# Side-chain substitutions in an antibody Fv modeled against an Avibacterium PRD domain-containing protein

The starting design is an antibody Fv of 224 residues that lies across a mostly helical surface of its target, a PRD domain-containing protein from Avibacterium. All structures here are computed rather than measured, so every effect on binding should be read as a prediction.

Target sequence, possibly a single domain of the protein: MRLQQQLTFLLQRKLIDEEIVQWMLHIRDHLHTQWHADVESPQVFMLFNHFAMALGRIKRGYAAHPLAQEILAEMQSAVVFPQVFQRHIELMQLIPLAIPDSEQTHFMANIYALSLSQPQILD

Starting design: VH: EVQLVESGGGLVQPGGSLRLSCAASGFNFDDYAMSWVRQAPGKGLEWVSVIIAFDTTYYADSVKGRFTISRHNSKNTLYLQMNSLRAEDTAVYYCARGWTLMDVWGQGTTVTVSS VL: DIVMTQSPSFLSASVGDRVTITCRASQGINDLFLAWYQQKPGKAPKLLIYAASFLQSGVPSRFSGSGSGTEFTLTISSLQPEDFATYYCQQGSFTQPPTFGQGTKLEIK

A model of the two together, with the target as the first chain:
């Protein structure tokens, strides 16, 4: 419900299009049914907002700078990083858009952050 | 158990057509990217095509315009329609689960293009 | 397309040997999208290593991967009879076609 309202707002502002709305709702259902995420949590809402905004700018033809190297190195050294990477691969296959490497660092970081509050998503 | 089983290979003349099938089982087929990868006799692996969510497709330059990847999600079946076949298309064709990482492979089906 | 070049193309070794296979990319790649596969004659490839250095489930610990940028290695620390196969490296991000090395055939001495 809260996600639908946010996606409608972003759509009305032309920051995303109807394709991105469909992709985001599909991602939510996947996280719920396959990762067992609490998709009504503030952490998942922030993750969804970040993903939708990123997809919008990528469709418009540009990409954010990559995550700072120090943060990326910390994430990659985590014991759970192999599981985070596998979840990232799953996520990328749900999105019919070529996501630049720089943007993928942010997607992975959001999955990692979610795993710290909801470790069951890595089970 | 995750399984992929290819079929439909055979002998075909240059300029001919052939349709390959891959039956998938043991996973949620709709949620995975599915690729075709081929291997010419005595040669290495060459990625051919992938289909991902929302039936978005990508092709190697060597097959663009001649090959069409598709799938039927309720039948858990991946297809490769190959048209305007050439001798250099002769290969074992593998169905694989994934796009940048192929974690499950079928046994392969052999396509021979020869006059 | 990014060209992946393996060396050596052919390697003869004995059971118990330590072997190393090198893979070089024609340009810098993201290490997270570097994988290694094993293929035995008449069989499909099998994933061994992903993200340059992580073992796929069920792969013996004698296999290891390392490297970054343009140069990557697969190492088998103590060769077993079942390890005689052809090995392929592969790169692929979600922004370019996956490409494979030409392969390294490892045979019993």
């Amino acid at each position: 419900m809260r996600l639908q309202q946010q996606l409608t707002f972003l759509l009305q502002r032309k920051l995303i299009d109807e394709e991105i709305v469909q992709w985001m709702l599909h991602i939510r259902d996947h996280l719920h049914t396959q990762w067992h995420a609490d998709v009504e949590s503030p952490q998942v809402f922030m993750l969804f907002n970040h993903f939708a905004m990123a997809l919008g700018r990528i469709k418009r033809g540009y990409a954010a700078h990559p995550l700072a190297q120090e943060i990326l190195a910390e994430m990659q050294s985590a014991v759970v990083f192999p599981q985070v990477f596998q979840r990232h691969i799953e996520l990328m296959q749900l999105i019919p858009l070529a996501i630049p490497d720089s943007e993928q660092t942010h997607f992975m970081a959001n999955i990692y952050a979610l795993s710290l509050s909801q470790p069951q998503i890595l089970d | 158990e995750v399984q992929l089983v290819e079929s439909g290979g055979g002998l075909v003349q240059p300029g001919g057509s052939l349709r390959l099938s891959c039956a998938a089982s043991g996973f949620n087929f709709d949620d995975y990217a599915m690729s075709w990868v081929r291997q010419a006799p005595g040669k290495g692996l060459e990625w051919v095509s992938v289909i991902i969510a929302f039936d978005t497709t990508y092709y190697a330059d060597s097959v663009k315009g001649r090959f069409t990847i598709s799938r039927h999600n309720s039948k858990n079946t991946l297809y490769l329609q190959m048209n305007s076949l050439r001798a250099e298309d002769t290969a074992v064709y593998y169905c694989a689960r994934g796009w940048t990482l192929m974690d499950v492979w079928g046994q392969g089906t052999t396509v021979t293009v020869s006059s | 397309d990014i060209v992946m070049t393996q060396s050596p193309s052919f390697l003869s070794a004995s059971v118990g040997d330590r072997v190393t296979i090198t893979c070089r990319a024609s340009q810098g790649i993201n290490d997270l999208f570097l994988a290694w596969y094993q293929q035995k004659p008449g069989k499909a490839p099998k994933l061994l290593i992903y993200a340059a250095s992580f073992l796929q489930s069920g792969v013996p610990s004698r296999f290891s991967g390392s490297g970054s940028g343009t140069e990557f290695t697969l190492t088998i620390s103590s060769l077993q009879p079942e390890d005689f196969a052809t090995y392929y490296c592969q790169q692929g991000s979600f922004t370019q076609p996956p490409t494979f090395g030409q392969g390294t055939k490892l045979e019993i001495k």

Binder residues are labeled VH or VL and numbered sequentially along each chain, without an antibody numbering scheme.

VH meets the end of a target helix, at Q93 and L94, and the loop that follows it. In CDR-H1, VH D31 hydrogen-bonds to target H30, and VH A33 rests against target Q93. In CDR-H2, VH A53 forms a backbone-to-backbone hydrogen bond with target Q93, VH I52 and T56 flank target P96, and VH F54 lies against target W23, H26 and P96.

VL covers a largely nonpolar helical face. VL L32, F33, Y50 and A51 surround target F85, VL F54 contacts target F81 and P82, and VL F94 contacts target I89 and M92. Each design below is made from, and compared with, the best one so far, called the parent.

## 1. VH A33G

The substitution VH A33G, in CDR-H1, gives a design that is superior by the score. Alanine leans against target Q93, whereas glycine forms a backbone hydrogen bond to it. Removing the methyl group may let the glutamine approach the main chain, which would offset the loosened packing of VH I52 against target P96. This design becomes the parent.

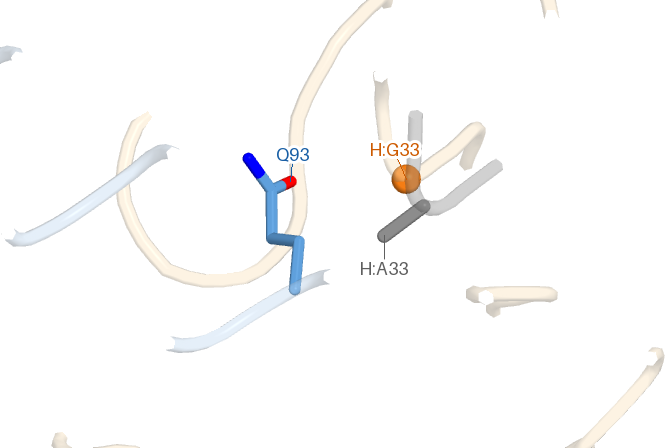
VH A33G is shown beside target Q93, with the old side chain in gray, the new one in orange and the target in blue. The close-ups each come from a single predicted structure, whose polar contacts are dashed; only those that persist from model to model count as bonds in the text.

## 2. VH F54D/VL L32I

With VH F54D/VL L32I, the design is expected to be a much weaker binder. In the parent, VH F54 lies against target W23, H26 and P96, while VL L32, in CDR-L1, touches target F81, F85 and M108. The variant cannot be placed reliably on the target. Aspartate puts a charge where a ring was, and isoleucine moves the branch point closer to the backbone, but this pairing cannot separate their effects.

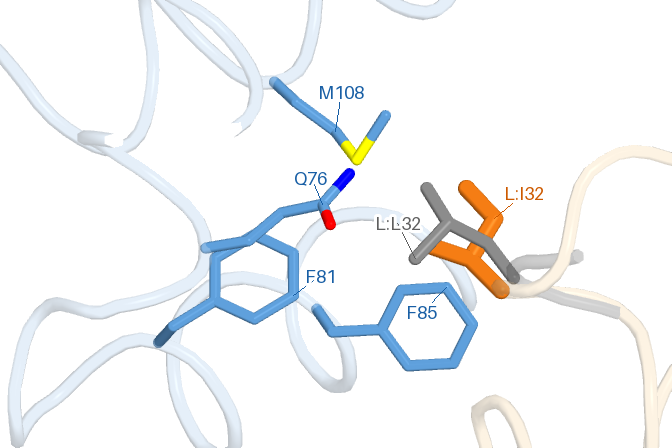
VL L32I is laid onto the parent's pose, near target Q76, F81, F85 and M108.

## 3. VL Y50R

The predicted effect of VL Y50R is strongly negative. This framework tyrosine, just before CDR-L2, rests against target F85, and with arginine in its place the binding mode becomes uncertain. A flexible, charged side chain is plausibly a poor replacement for a ring on this nonpolar face.

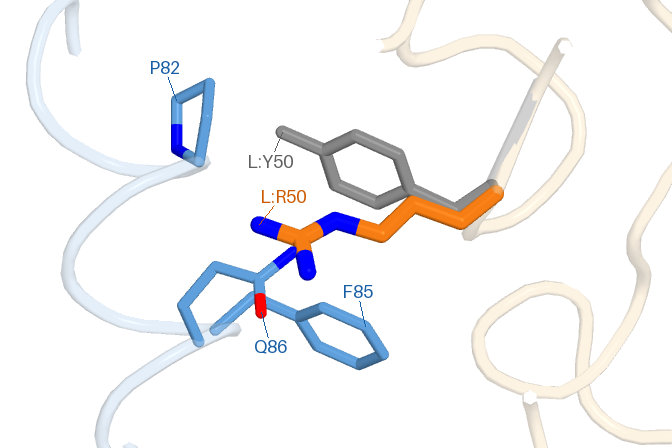
VL Y50R is overlaid on the parent's pose, with target P82, F85 and Q86.

## 4. VH W99H

VH W99H, in CDR-H3, is inferior by the score. The parent's tryptophan makes a backbone hydrogen bond to target Q93, whereas histidine only grazes that residue. Since the bond involves the main chain, the larger ring may act indirectly, by holding the loop in position.

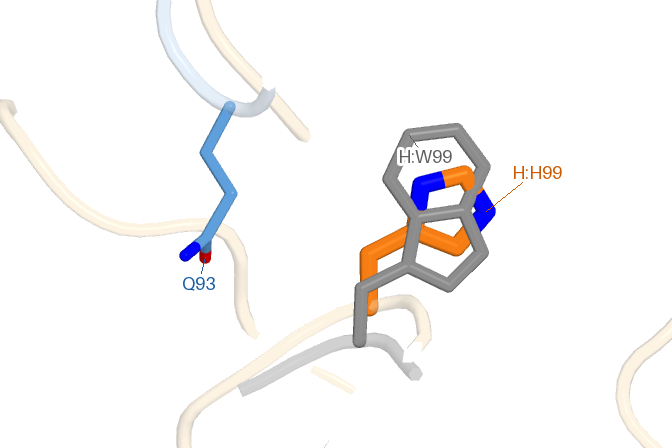
VH W99H is shown next to target Q93.

## 5. VH I52S

A much weaker binder is expected from VH I52S. In the parent, this CDR-H2 isoleucine has only glancing contact with target Q93, I95 and P96, yet the serine variant has no dependable pose. Such light contacts do not explain so large a loss. The isoleucine may support the shape of the loop that presents VH A53 and F54.

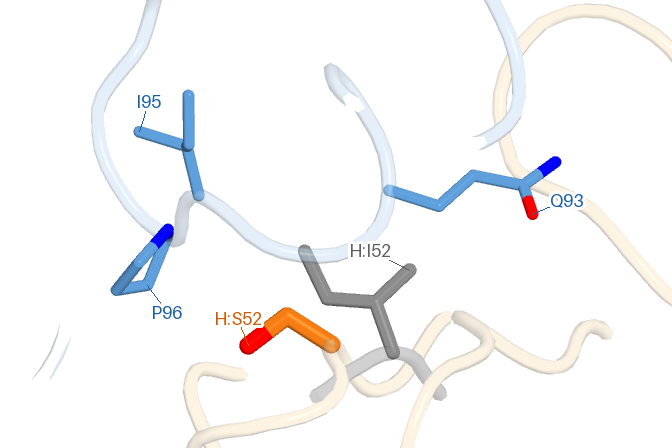
VH I52S is shown with target Q93, I95 and P96.

## 6. VH A53L

VH A53L proves far inferior by the score. Leucine preserves the alanine's backbone bond to target Q93 and its contact with target L94, and also reaches target H26. Around it, VH I52 regains target P96, but VH F54 loses target H26 and VH W99 loses its bond to target Q93. The added bulk appears to compete with the neighboring phenylalanine, so a new contact comes at the expense of existing ones.

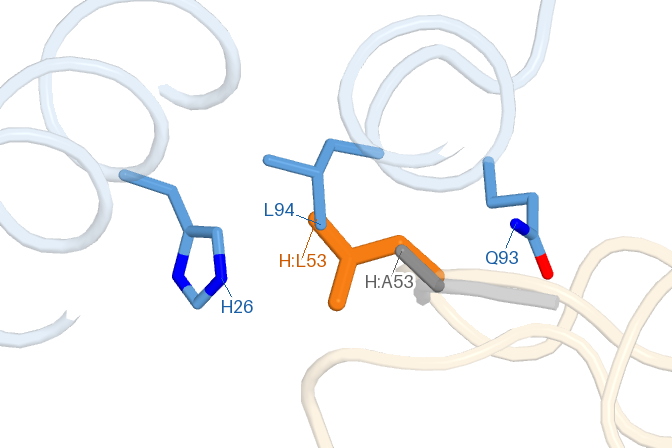
VH A53L is shown among target H26, Q93 and L94.

## 7. VH F54N/VL Y50H

For VH F54N/VL Y50H, the predicted effect is strongly negative. The parent sets VH F54 against target W23, H26 and P96, and VL Y50 against target F85, whereas the variant yields no trustworthy arrangement. Both substitutions replace an aromatic side chain with a smaller, more polar one, and either could be responsible. The parent still carries VH A33G alone.

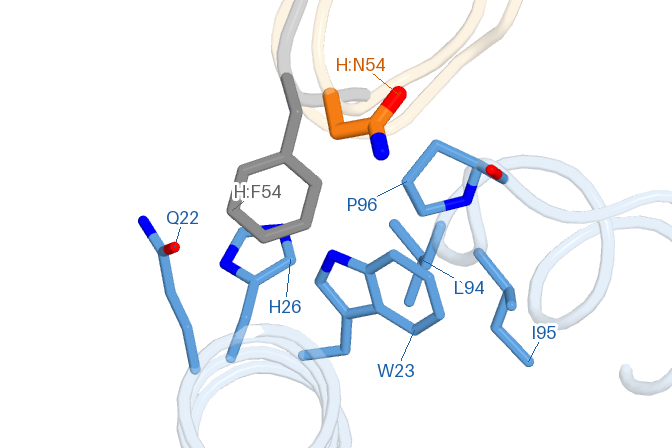
VH F54N is placed on the parent's pose, beside target Q22, W23, H26 and P96.

## 8. VH T56A/VL F94Y

The design carrying VH T56A/VL F94Y is expected to be a stronger binder. Alanine at VH 56 keeps the threonine's contact with target P96, suggesting that a small nonpolar group suffices there. In CDR-L3, the tyrosine retains target M92 but exchanges target I89 for Q104, a polar neighbor that may suit its hydroxyl. The design improves even though the backbone bond from VH W99 to target Q93 disappears. Neither substitution can be credited alone, and both pass into the new parent.

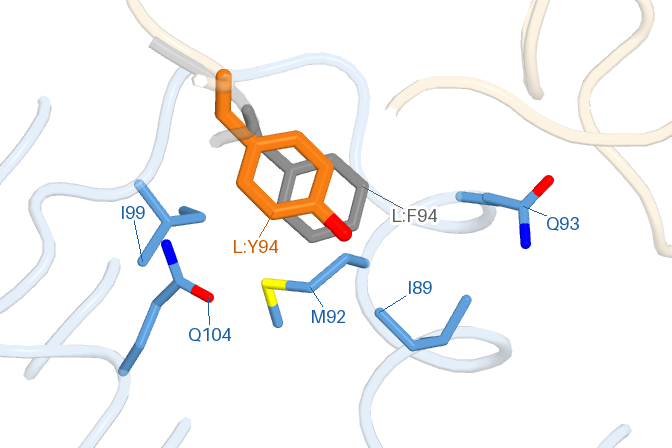
VL F94Y is shown with target I89, M92 and Q104.

## 9. VH L101D/VL Y50F

By the score, VH L101D/VL Y50F is far inferior. In CDR-H3, the leucine brushes target Q86, and the aspartate instead brushes target I89. Phenylalanine at VL 50 keeps target F85 and adds P82 and Q86, while VL Y94 loses target Q104. A carboxylate near the nonpolar target I89 could be costly, as could removal of the tyrosine hydroxyl. The cause is unresolved, but the broader packing at VL 50 does not rescue the pair.

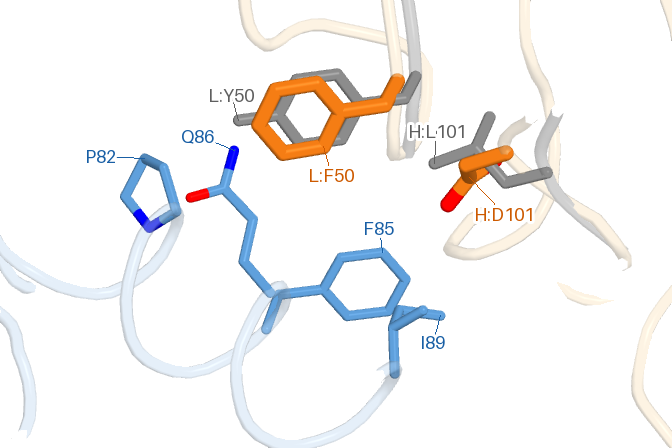
VL Y50F and VH L101D are shown along target P82, F85, Q86 and I89.

## 10. VH F54L

On its own, VH F54L has a strongly negative predicted effect. In the current parent, the phenylalanine spans target Q22, W23, H26 and P96. Leucine retains only the proline, and in the other chain VL L32 loses target F85. Hydrophobicity alone seems insufficient, probably because a flat ring is needed to reach from the target's loop to the adjacent helix.

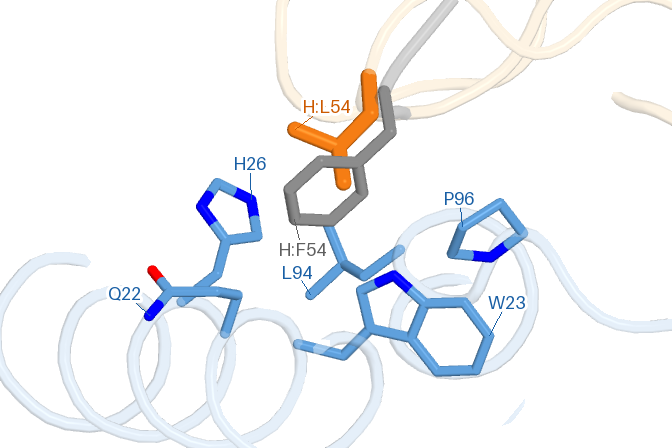
VH F54L is shown with target Q22, W23, H26, L94 and P96.

## 11. VH F54Y

VH F54Y is expected to bind much more weakly than the parent. Tyrosine keeps target W23 and P96 and forms a hydrogen bond to target H26, but gives up the phenylalanine's packing against target Q22 and H26. An aromatic ring is therefore not enough either. The site seems closely fitted to phenylalanine, and accommodating a hydroxyl may cost more than the new bond returns.

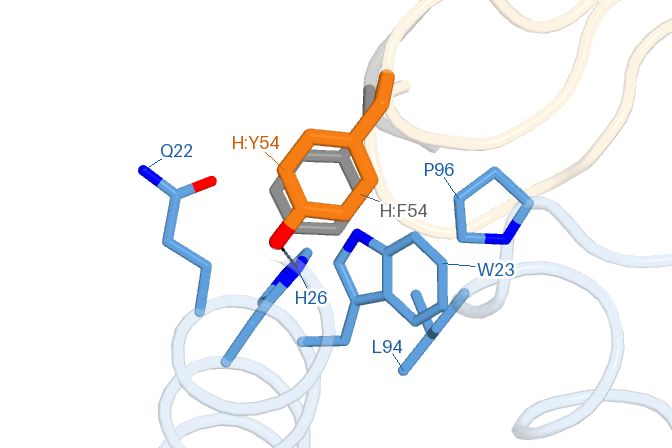
VH F54Y is shown with target Q22, W23, H26, L94 and P96.

## 12. VH F54N

The single substitution VH F54N is far inferior by the score. Replacing the ring that contacts target Q22, W23, H26 and P96 with a short amide leaves the complex without a well-defined pose. This substitution could thus account for the result of design 7, which says little about VL Y50H. The aspartate in design 2 plausibly has the same shortcoming.

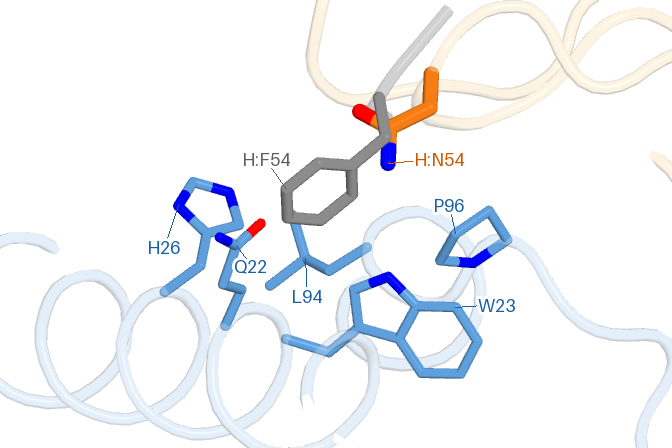
VH F54N is shown with target Q22, W23, H26, L94 and P96.

## 13. VL L32Y

Introducing VL L32Y has a large negative predicted effect. Tyrosine keeps the leucine's contacts with target F81, F85 and M108 and extends to target Q76, but the hydrogen bond from nearby VL N30 to target D101 is lost. The larger side chain may displace CDR-L1, so that the loop as a whole fits less well despite the longer reach.

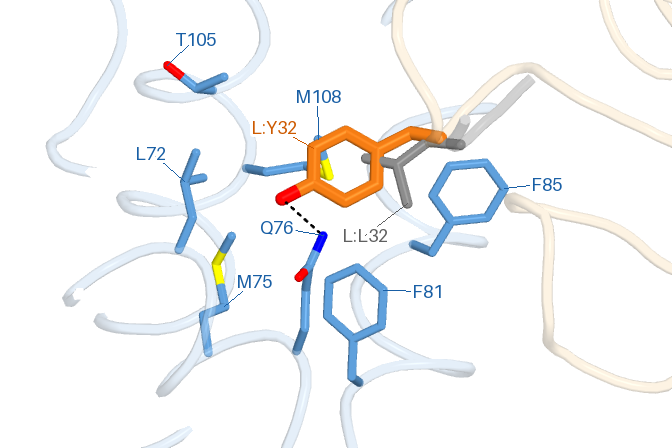
VL L32Y is shown among target Q76, F81, F85 and M108.

## 14. VH Y32R

VH Y32R, in CDR-H1, is expected to be a stronger binder. Tyrosine and arginine both make only marginal contact with target Q93, so the contacts do not explain the gain. Longer-range electrostatics or an effect on loop conformation is possible, but neither is established. The design becomes the parent, adding this substitution to VH A33G/T56A and VL F94Y.

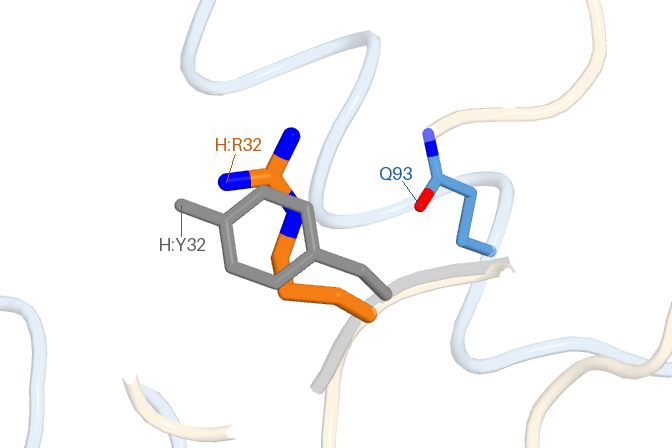
VH Y32R is shown near target Q93.

## 15. VH F54L/T100R

The combination VH F54L/T100R is far inferior by the score. Leucine again keeps target P96 while losing Q22, W23 and H26, and neither threonine nor arginine at VH 100, in CDR-H3, engages the target consistently. Target D101 loses its hydrogen bond to VL N30 and gains bonds to VL S93 and the backbone of VL Y94. Design 10 suggests that the leucine is enough to explain the decline, leaving the effect of the arginine unknown.

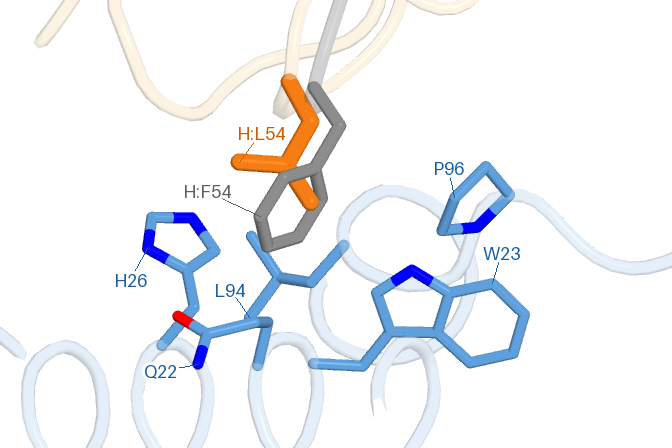
VH F54L is shown with target Q22, W23, H26, L94 and P96.

## 16. VL F54L

The predicted effect of VL F54L, in CDR-L2, is roughly neutral. Leucine keeps the phenylalanine's contact with target P82 but loses target F81, while VH I52 shifts from target P96 to Q93. The same exchange is costly at VH 54, so the ring appears more dispensable here, perhaps because VL L32 also covers target F81. The parent is retained.

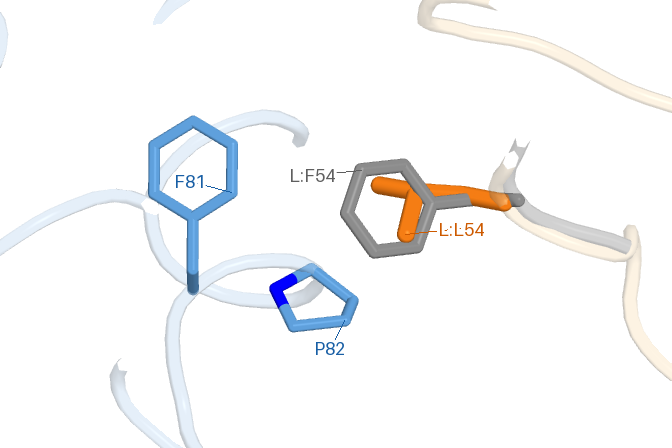
VL F54L is shown against target F81 and P82.

## What the target asks of a binder

The best design overall is design 14, which carries VH Y32R/A33G/T56A and VL F94Y. It is far superior to the starting design by the score, and its interface is modeled with confidence.

Final design: VH: EVQLVESGGGLVQPGGSLRLSCAASGFNFDDRGMSWVRQAPGKGLEWVSVIIAFDATYYADSVKGRFTISRHNSKNTLYLQMNSLRAEDTAVYYCARGWTLMDVWGQGTTVTVSS VL: DIVMTQSPSFLSASVGDRVTITCRASQGINDLFLAWYQQKPGKAPKLLIYAASFLQSGVPSRFSGSGSGTEFTLTISSLQPEDFATYYCQQGSYTQPPTFGQGTKLEIK

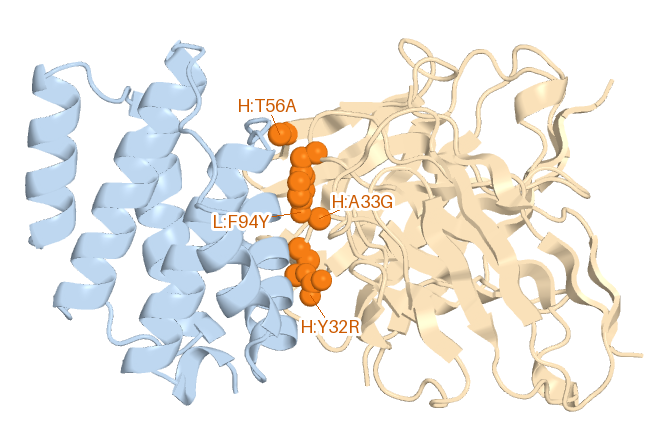
The final complex is shown with the target in pale blue, the binder in pale orange and the side chains that differ from the start as orange spheres.

On the VH side, the predictions most clearly favor phenylalanine at VH 54, set against target Q22, W23, H26 and P96. Around target Q93 and L94 they favor small residues that bond through the backbone, namely glycine at VH 33 and alanine at VH 53. VH I52 and W99 are preferred to the smaller, more polar replacements tried, and arginine is preferred to tyrosine at VH 32 for reasons that remain unclear. VH D31 hydrogen-bonds to target H26 and H30 in the final model, although it is never varied.

On the VL side, the predictions favor nonpolar and aromatic cover for target F85, with leucine at VL 32 and tyrosine at VL 50, while VL N30 supplies a hydrogen bond to target D101. Tyrosine at VL 94, against target M92 and Q104, is supported only jointly with alanine at VH 56. VL 54 accepts either phenylalanine or leucine.

The predictions argue against every replacement tried at VH 54, against arginine at VL 50, and against added bulk at VH 53 or VL 32. At those last two positions, a side chain that reaches more of the target costs its neighbors their contacts, and the design is expected to bind much more weakly.